# Minibinder Substitutions at the Interface with Antitoxin HigA

The target was the bacterial antitoxin HigA.

Target sequence: MKQVKHISPIRSERDYENALREIDELIDSKPGTPGFDRLEVLSILTEAWEEQYHPIYTGDIDPVDVIRFWLEQNNLTRKDLEPYIGSRAKVSEVLSGKRPLSMLMIRKLVGAGIPADLLIKPILLDKAA

Starting binder sequence: MRRLLDRLMRKAKGRRLIVFLFWPLEQGNEEAAEEIMEVIEEEMPKGAVRLTRKAVRRFRERQ

In silico complex, binder last:
Amino acid sequence: MKQVKHISPIRSERDYENALREIDELIDSKPGTPGFDRLEVLSILTEAWEEQYHPIYTGDIDPVDVIRFWLEQNNLTRKDLEPYIGSRAKVSEVLSGKRPLSMLMIRKLVGAGIPADLLIKPILLDKAA
Amino acid sequence: MRRLLDRLMRKAKGRRLIVFLFWPLEQGNEEAAEEIMEVIEEEMPKGAVRLTRKAVRRFRERQ
């Protein structure tokens, strides 16, 4: 009948911590094995528990912060944004939040290597601003 | 870097967090990736941290 180990819901923090220990035991399981399948199931269960009881409260990622990170990661300065955004004044306005990124600016920044997913806000921003 | 990273990490969700970590990894910037991973280990739920470590290990095995 039931061939493999039980899969039990997570109903308490203790169940969650037990699931984490089991994940540690299975983390290096190879695809195609029962251990790998169990690892995937436990990952889904622990993710669900974490969304409910250990949420990371999300604001939207601010594209300006992504741009600042990109500059720091590449040892670039505000001047290096001018090819993508425009004049020094326009760069200053974008970085201060006074000017939104246009689609042209976004396309250029994506072309420079910034992942589009980090520059394009989710649809949830249609009303909230 | 650390303060800006903290702000971004607190706002990132699952998939976007993975994109954010793997961005410097793909660029060969191990120093930046390690800094991001340290923040992840401090701020993210324990299950997410474990799965992220596995993903990084898999990525490095393909190098």

All structures and binding outcomes described here were estimated by computation, and none was measured.

## Helix 2 and the preceding loop

P24E, in helix 2 of the binder, was predicted to strongly disfavor binding relative to the starting design, which remained the baseline. The proline had only grazed target Q73, yet with glutamate the complex could not be modelled reliably. So small a contact does not explain the loss, although the site may accommodate a longer, charged side chain poorly.

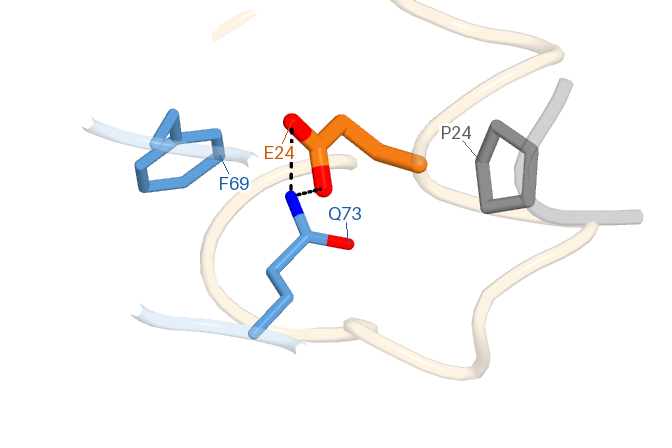
P24E near target F69 and Q73, with the old side chain in gray, the new one in orange and target residues in blue. In every panel, a dashed line is a polar contact in that particular model; only those that persist from model to model count as bonds in the text.

For predicted binding, F20L was beneficial. The phenylalanine in helix 2 had packed against target F69, whereas leucine made only light contact with target L118. The contacts alone do not account for the gain, but a smaller hydrophobic residue may have let its neighbors settle more easily around F69. This design became the baseline.

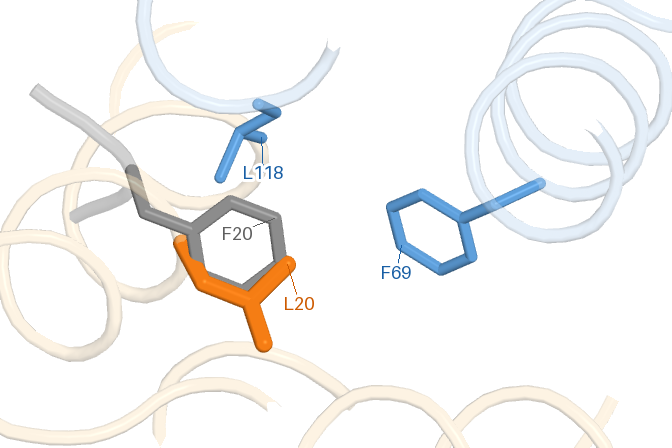
F20L with target F69 and L118.

According to the model, K13R probably impaired recognition of the target. Both residues lay against target I56, Y57 and T58 from the loop before helix 2, and arginine added a hydrogen bond to the Y57 backbone. An added bond need not improve an interface, and these contacts left the decline unexplained. Lysine was retained.

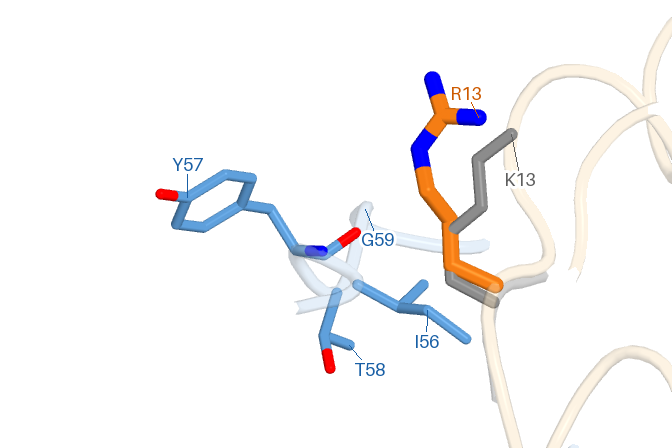
K13R beside target I56, Y57, T58 and G59.

The W23R variant had a predicted affinity far below that of the baseline. From helix 2, the tryptophan had packed against target V66, F69, W70, I114, P115 and L118 and formed a hydrogen bond to the G113 backbone. With arginine, no dependable binding arrangement emerged. Arginine can donate hydrogen bonds, but it presumably could not replace a broad aromatic ring in such nonpolar surroundings. W23 stayed.

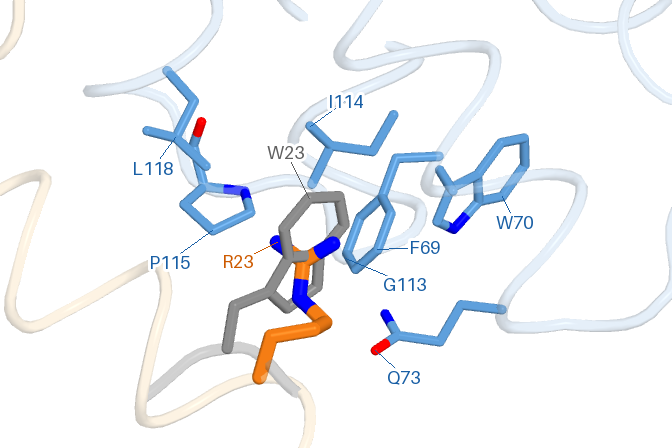
W23R laid onto the earlier design's pose, with target F69, W70, Q73, G113, I114, P115 and L118.

W23Y/R50F was computed to disfavor binding heavily, and the binder's position on the target became uncertain. Tyrosine kept an aromatic ring at position 23, but a smaller one that may not have filled the tryptophan's site. In helix 4, R50 had packed against target L20, I23 and D24 and formed a salt bridge with D24, which phenylalanine cannot do. Either substitution could have caused the loss, and neither was kept.

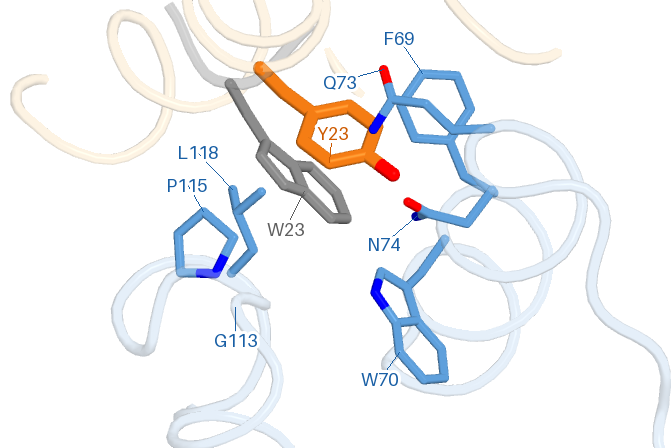
W23Y laid onto the earlier design's pose, with target F69, W70, Q73, N74, G113, P115 and L118.

## Helix 1 and the contacts near target D24 and F69

For modelled binding, L4R/L8M was harmful. In helix 1, methionine preserved the packing of L8 against target D65, V66 and F69. Arginine at position 4 still touched target D65, R68 and F69 and gained salt bridges with D65 and E72, but it also brought a positive charge close to R68. Repulsion may have offset the new attractions, though the methionine could also have contributed. Both leucines remained in the baseline.

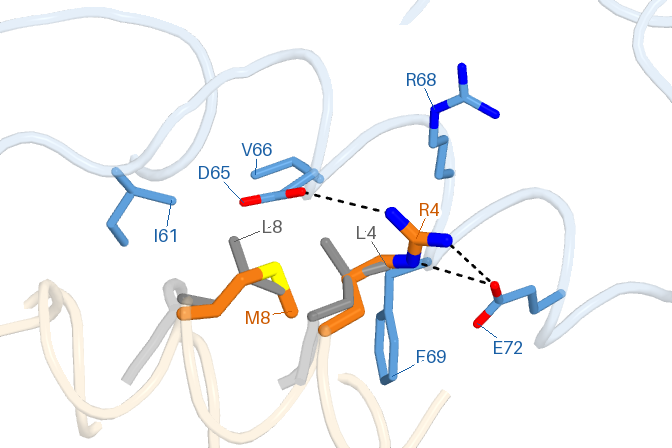
L4R/L8M with target I61, D65, V66, R68, F69 and E72.

In the model, A12P/R50Y probably impaired recognition severely, leaving no trustworthy placement of the binder. A12 had rested on target I61, and proline may have restricted the loop that held it there. Tyrosine at position 50, like phenylalanine earlier, gave up the charge that paired with target D24. This suggested a role for the salt bridge, but both aromatic replacements were accompanied by another substitution. The design was discarded.

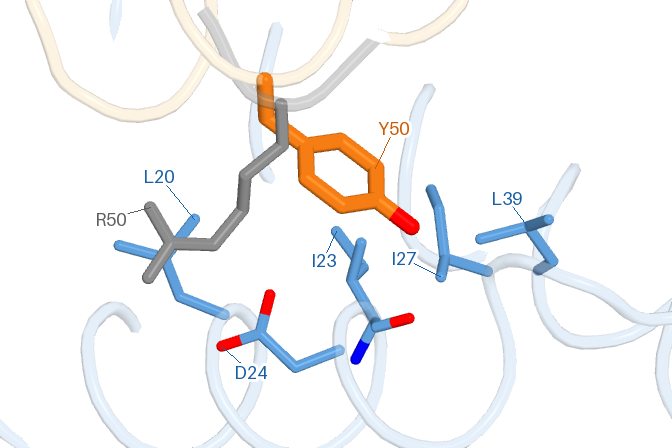
R50Y laid onto the earlier design's pose, with target L20, I23, D24, I27 and L39.

With L5N/R7E in helix 1, predicted affinity decreased relative to the baseline. L5 had packed on target F69, whereas asparagine merely brushed F69 and E72. R7 had formed a salt bridge with target D65, but glutamate made no stable contact. Binder M1 and K11 also lost their packing on target F69 and I61, respectively, and binder R16 lost a hydrogen bond to the target I120 backbone. Removing a hydrophobic contact and a charge pair together may have loosened the helix, and neither change was carried forward.

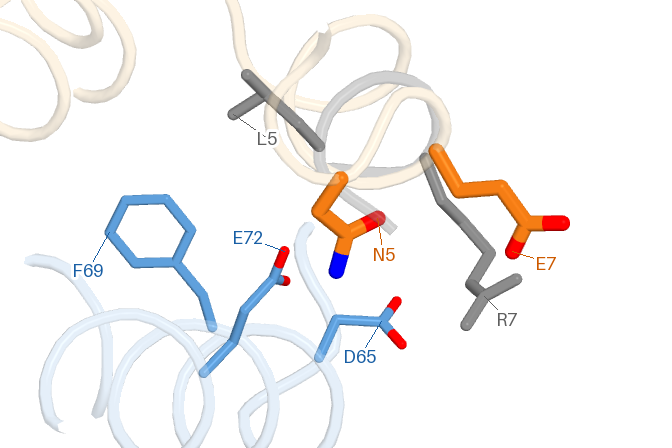
L5N/R7E near target D65, F69 and E72.

M1E/P24A was predicted to favor binding. At the amino terminus, glutamate retained the methionine's contact with target E72 but not that with F69. Proline at position 24 had lightly touched target F69 and Q73, and alanine grazed only Q73. Nearby, binder Q27 gained a hydrogen bond to target N74. Alanine is small and suits helices better than proline, so it may have helped position Q27, although its effect was not isolated. Both substitutions entered the baseline.

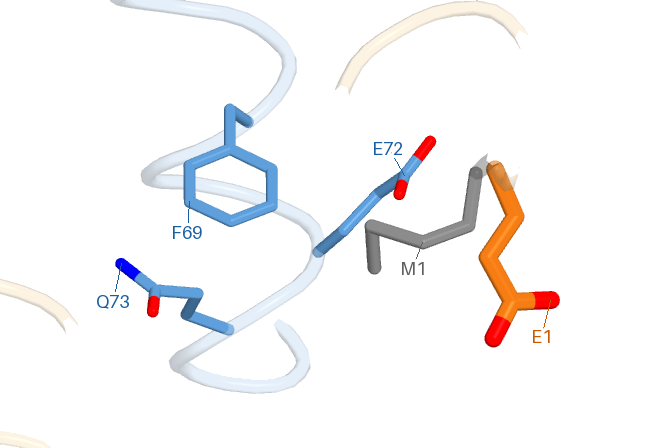
M1E with target F69, E72 and Q73.

A32I, in helix 3, was harmful to predicted binding. Alanine had scarcely reached target F69, while isoleucine packed against it. As with F20L, the smaller residue fared better, which suggested that the space around F69 was already well occupied. Alanine was retained.

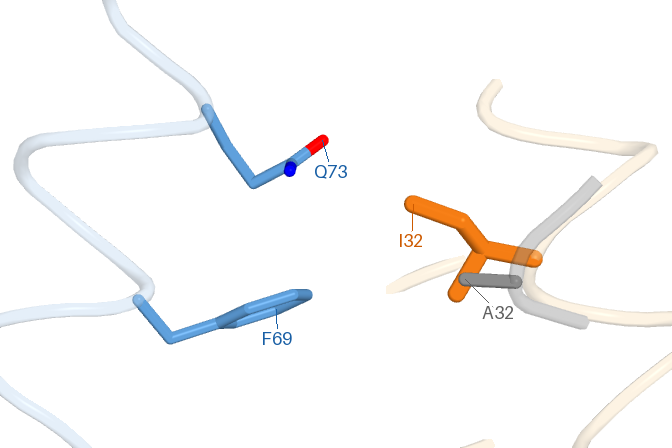
A32I with target F69 and Q73.

## The loops, helix 4 and the target surface around I56 and I61

The model indicated that G14L/L51K probably caused a large loss of recognition, and it found no convincing bound arrangement. Loop residue G14 had made marginal contact with target I56, and L51 in helix 4 had packed on target S43. Leucine may have denied the loop a conformation open to glycine, or lysine may have placed a charge where nonpolar packing was preferred. The effects could not be separated, and the baseline stood.

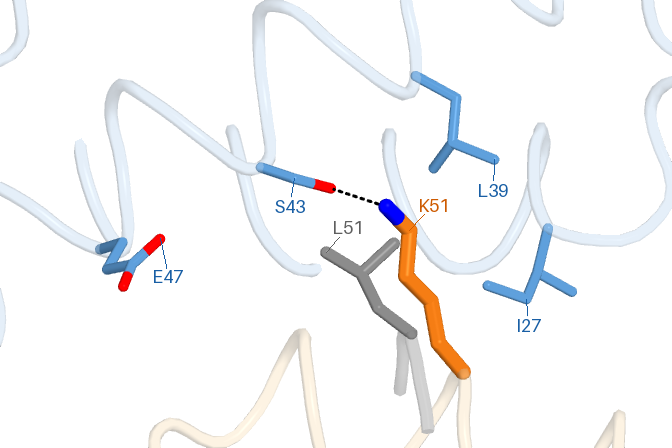
L51K with target I27, L39, S43 and E47.

The R16F variant had a lower predicted affinity than the baseline. In helix 2, arginine had packed on target T58, I61 and P122 and formed hydrogen bonds to the backbones of D117 and I120. Phenylalanine touched I61 and D117 but had no side-chain group able to make those bonds. The site appeared to prefer a polar residue, and the substitution was dropped.

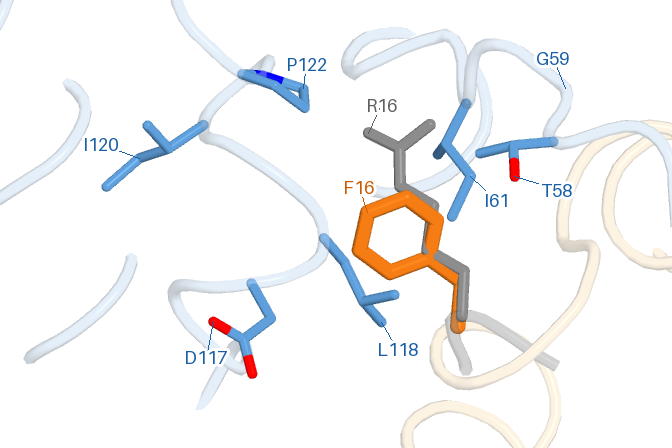
R16F among target T58, G59, I61, D117, L118, I120 and P122.

P45Y, in the loop before helix 4, was computed to disfavor binding. Proline had packed on target E50, H54 and I56. Tyrosine lost the I56 contact, and binder L51 no longer packed on target S43. The compact, rigid proline may therefore have helped to seat the following helix, and it was kept.

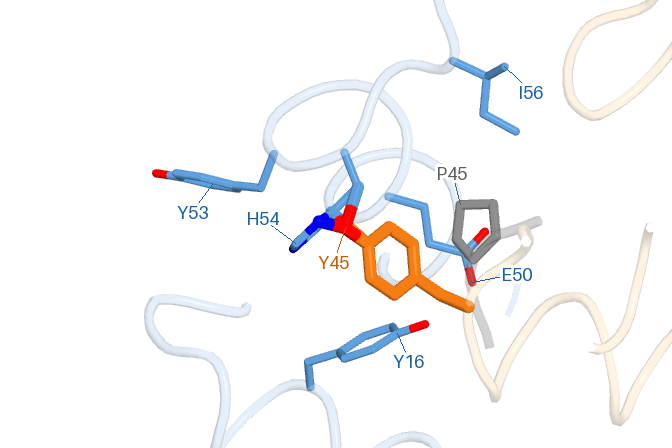
P45Y with target Y16, E50, Y53, H54 and I56.

For predicted binding, K13R/R16E was essentially inconsequential. Arginine at position 13 added target G59 to the lysine's contact with T58. Glutamate at position 16 kept the packing on target I61 and exchanged the bonds to D117 and I120 for one to the G59 backbone. Binder K11 gained a backbone-to-backbone hydrogen bond with target D60, and binder L8 reached target I61 as K11 and A12 lost it. These exchanges may have roughly cancelled, and the baseline was unchanged.

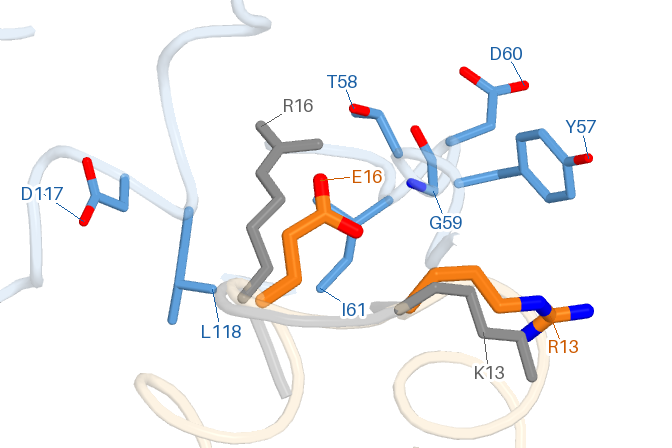
K13R/R16E with target Y57, T58, G59, D60, I61, D117 and L118.

By the model's estimate, M9F/K11R/A24V/K54I probably impaired recognition greatly. Position 9 made no lasting target contact before or after. In helix 1, K11 had packed on target D60 and I61, whereas arginine only skimmed these and G59. Valine at position 24 pressed against target F69, possibly crowding it. In helix 4, isoleucine added target L39 to the I27 contact of K54, and binder R57 gained a hydrogen bond to the I27 backbone. No single cause could be assigned, and none of the substitutions was retained.

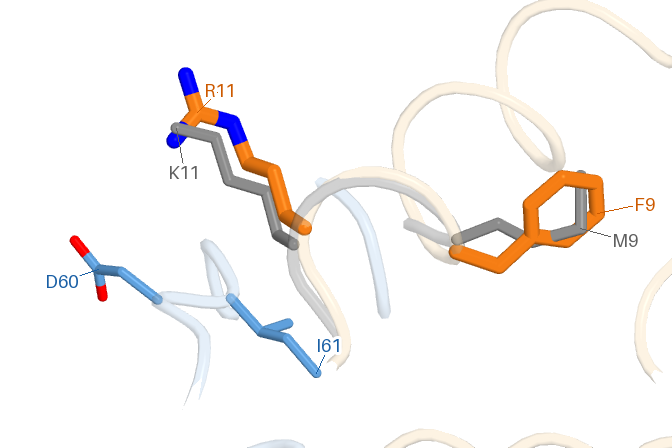
M9F/K11R with target D60 and I61.

With L4I/R16E/V19T/K46R, predicted affinity increased relative to the baseline. Isoleucine preserved the packing of L4 on target D65, R68 and F69, and threonine in helix 2 kept that of V19 on target P115 and L118 while losing D117. E16 again bonded to the target G59 backbone, binder K13 reached G59, and the backbone bond between binder K11 and target D60 reappeared. In helix 4, R46 kept the lysine's contact with target L20 and added salt bridges with E13 and E17. These charge pairs were a plausible source of the gain, though not tested alone. The design became the baseline.

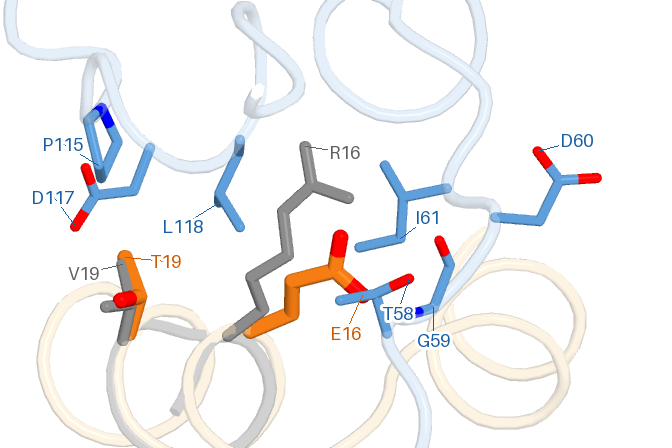
R16E/V19T with target T58, G59, D60, I61, P115, D117 and L118.

## The resulting binder

The best design carried M1E, L4I, R16E, V19T, F20L, P24A and K46R. Its interface was modelled with confidence, and its predicted binding was far better than that of the starting design.

Final binder sequence: ERRILDRLMRKAKGRELITLLFWALEQGNEEAAEEIMEVIEEEMPRGAVRLTRKAVRRFRERQ

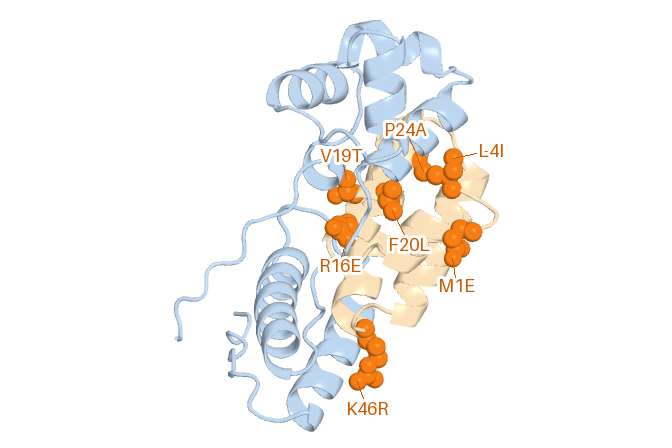
The whole final complex, with the target in pale blue, the binder in pale orange and side chains that differ from the start as orange spheres.

## What HigA asks of a binder

The predictions favored tryptophan at binder position 23, filling the hydrophobic site formed by target V66, F69, W70, I114, P115 and L118. Around it they favored modest side chains: leucine at 20, alanine at 24 and 32, and aliphatic residues at 4, 5 and 8. Added bulk against target F69 appeared best avoided, as did glutamate at binder position 24 and perhaps a positive charge beside target R68.

The favored design met the target's acidic residues with arginines: binder R7 with D65, R46 with E13 and E17, R50 with D24, and R57 with D28. Evidence for these pairs came only from modelled contacts and combined substitutions. Near target G59 and I61, the predictions preferred lysine at binder position 13 and a polar, hydrogen-bonding residue at 16 over phenylalanine. They also favored keeping P45 and, less certainly, A12, G14 and L51. Extra contacts did not by themselves signal better predicted binding.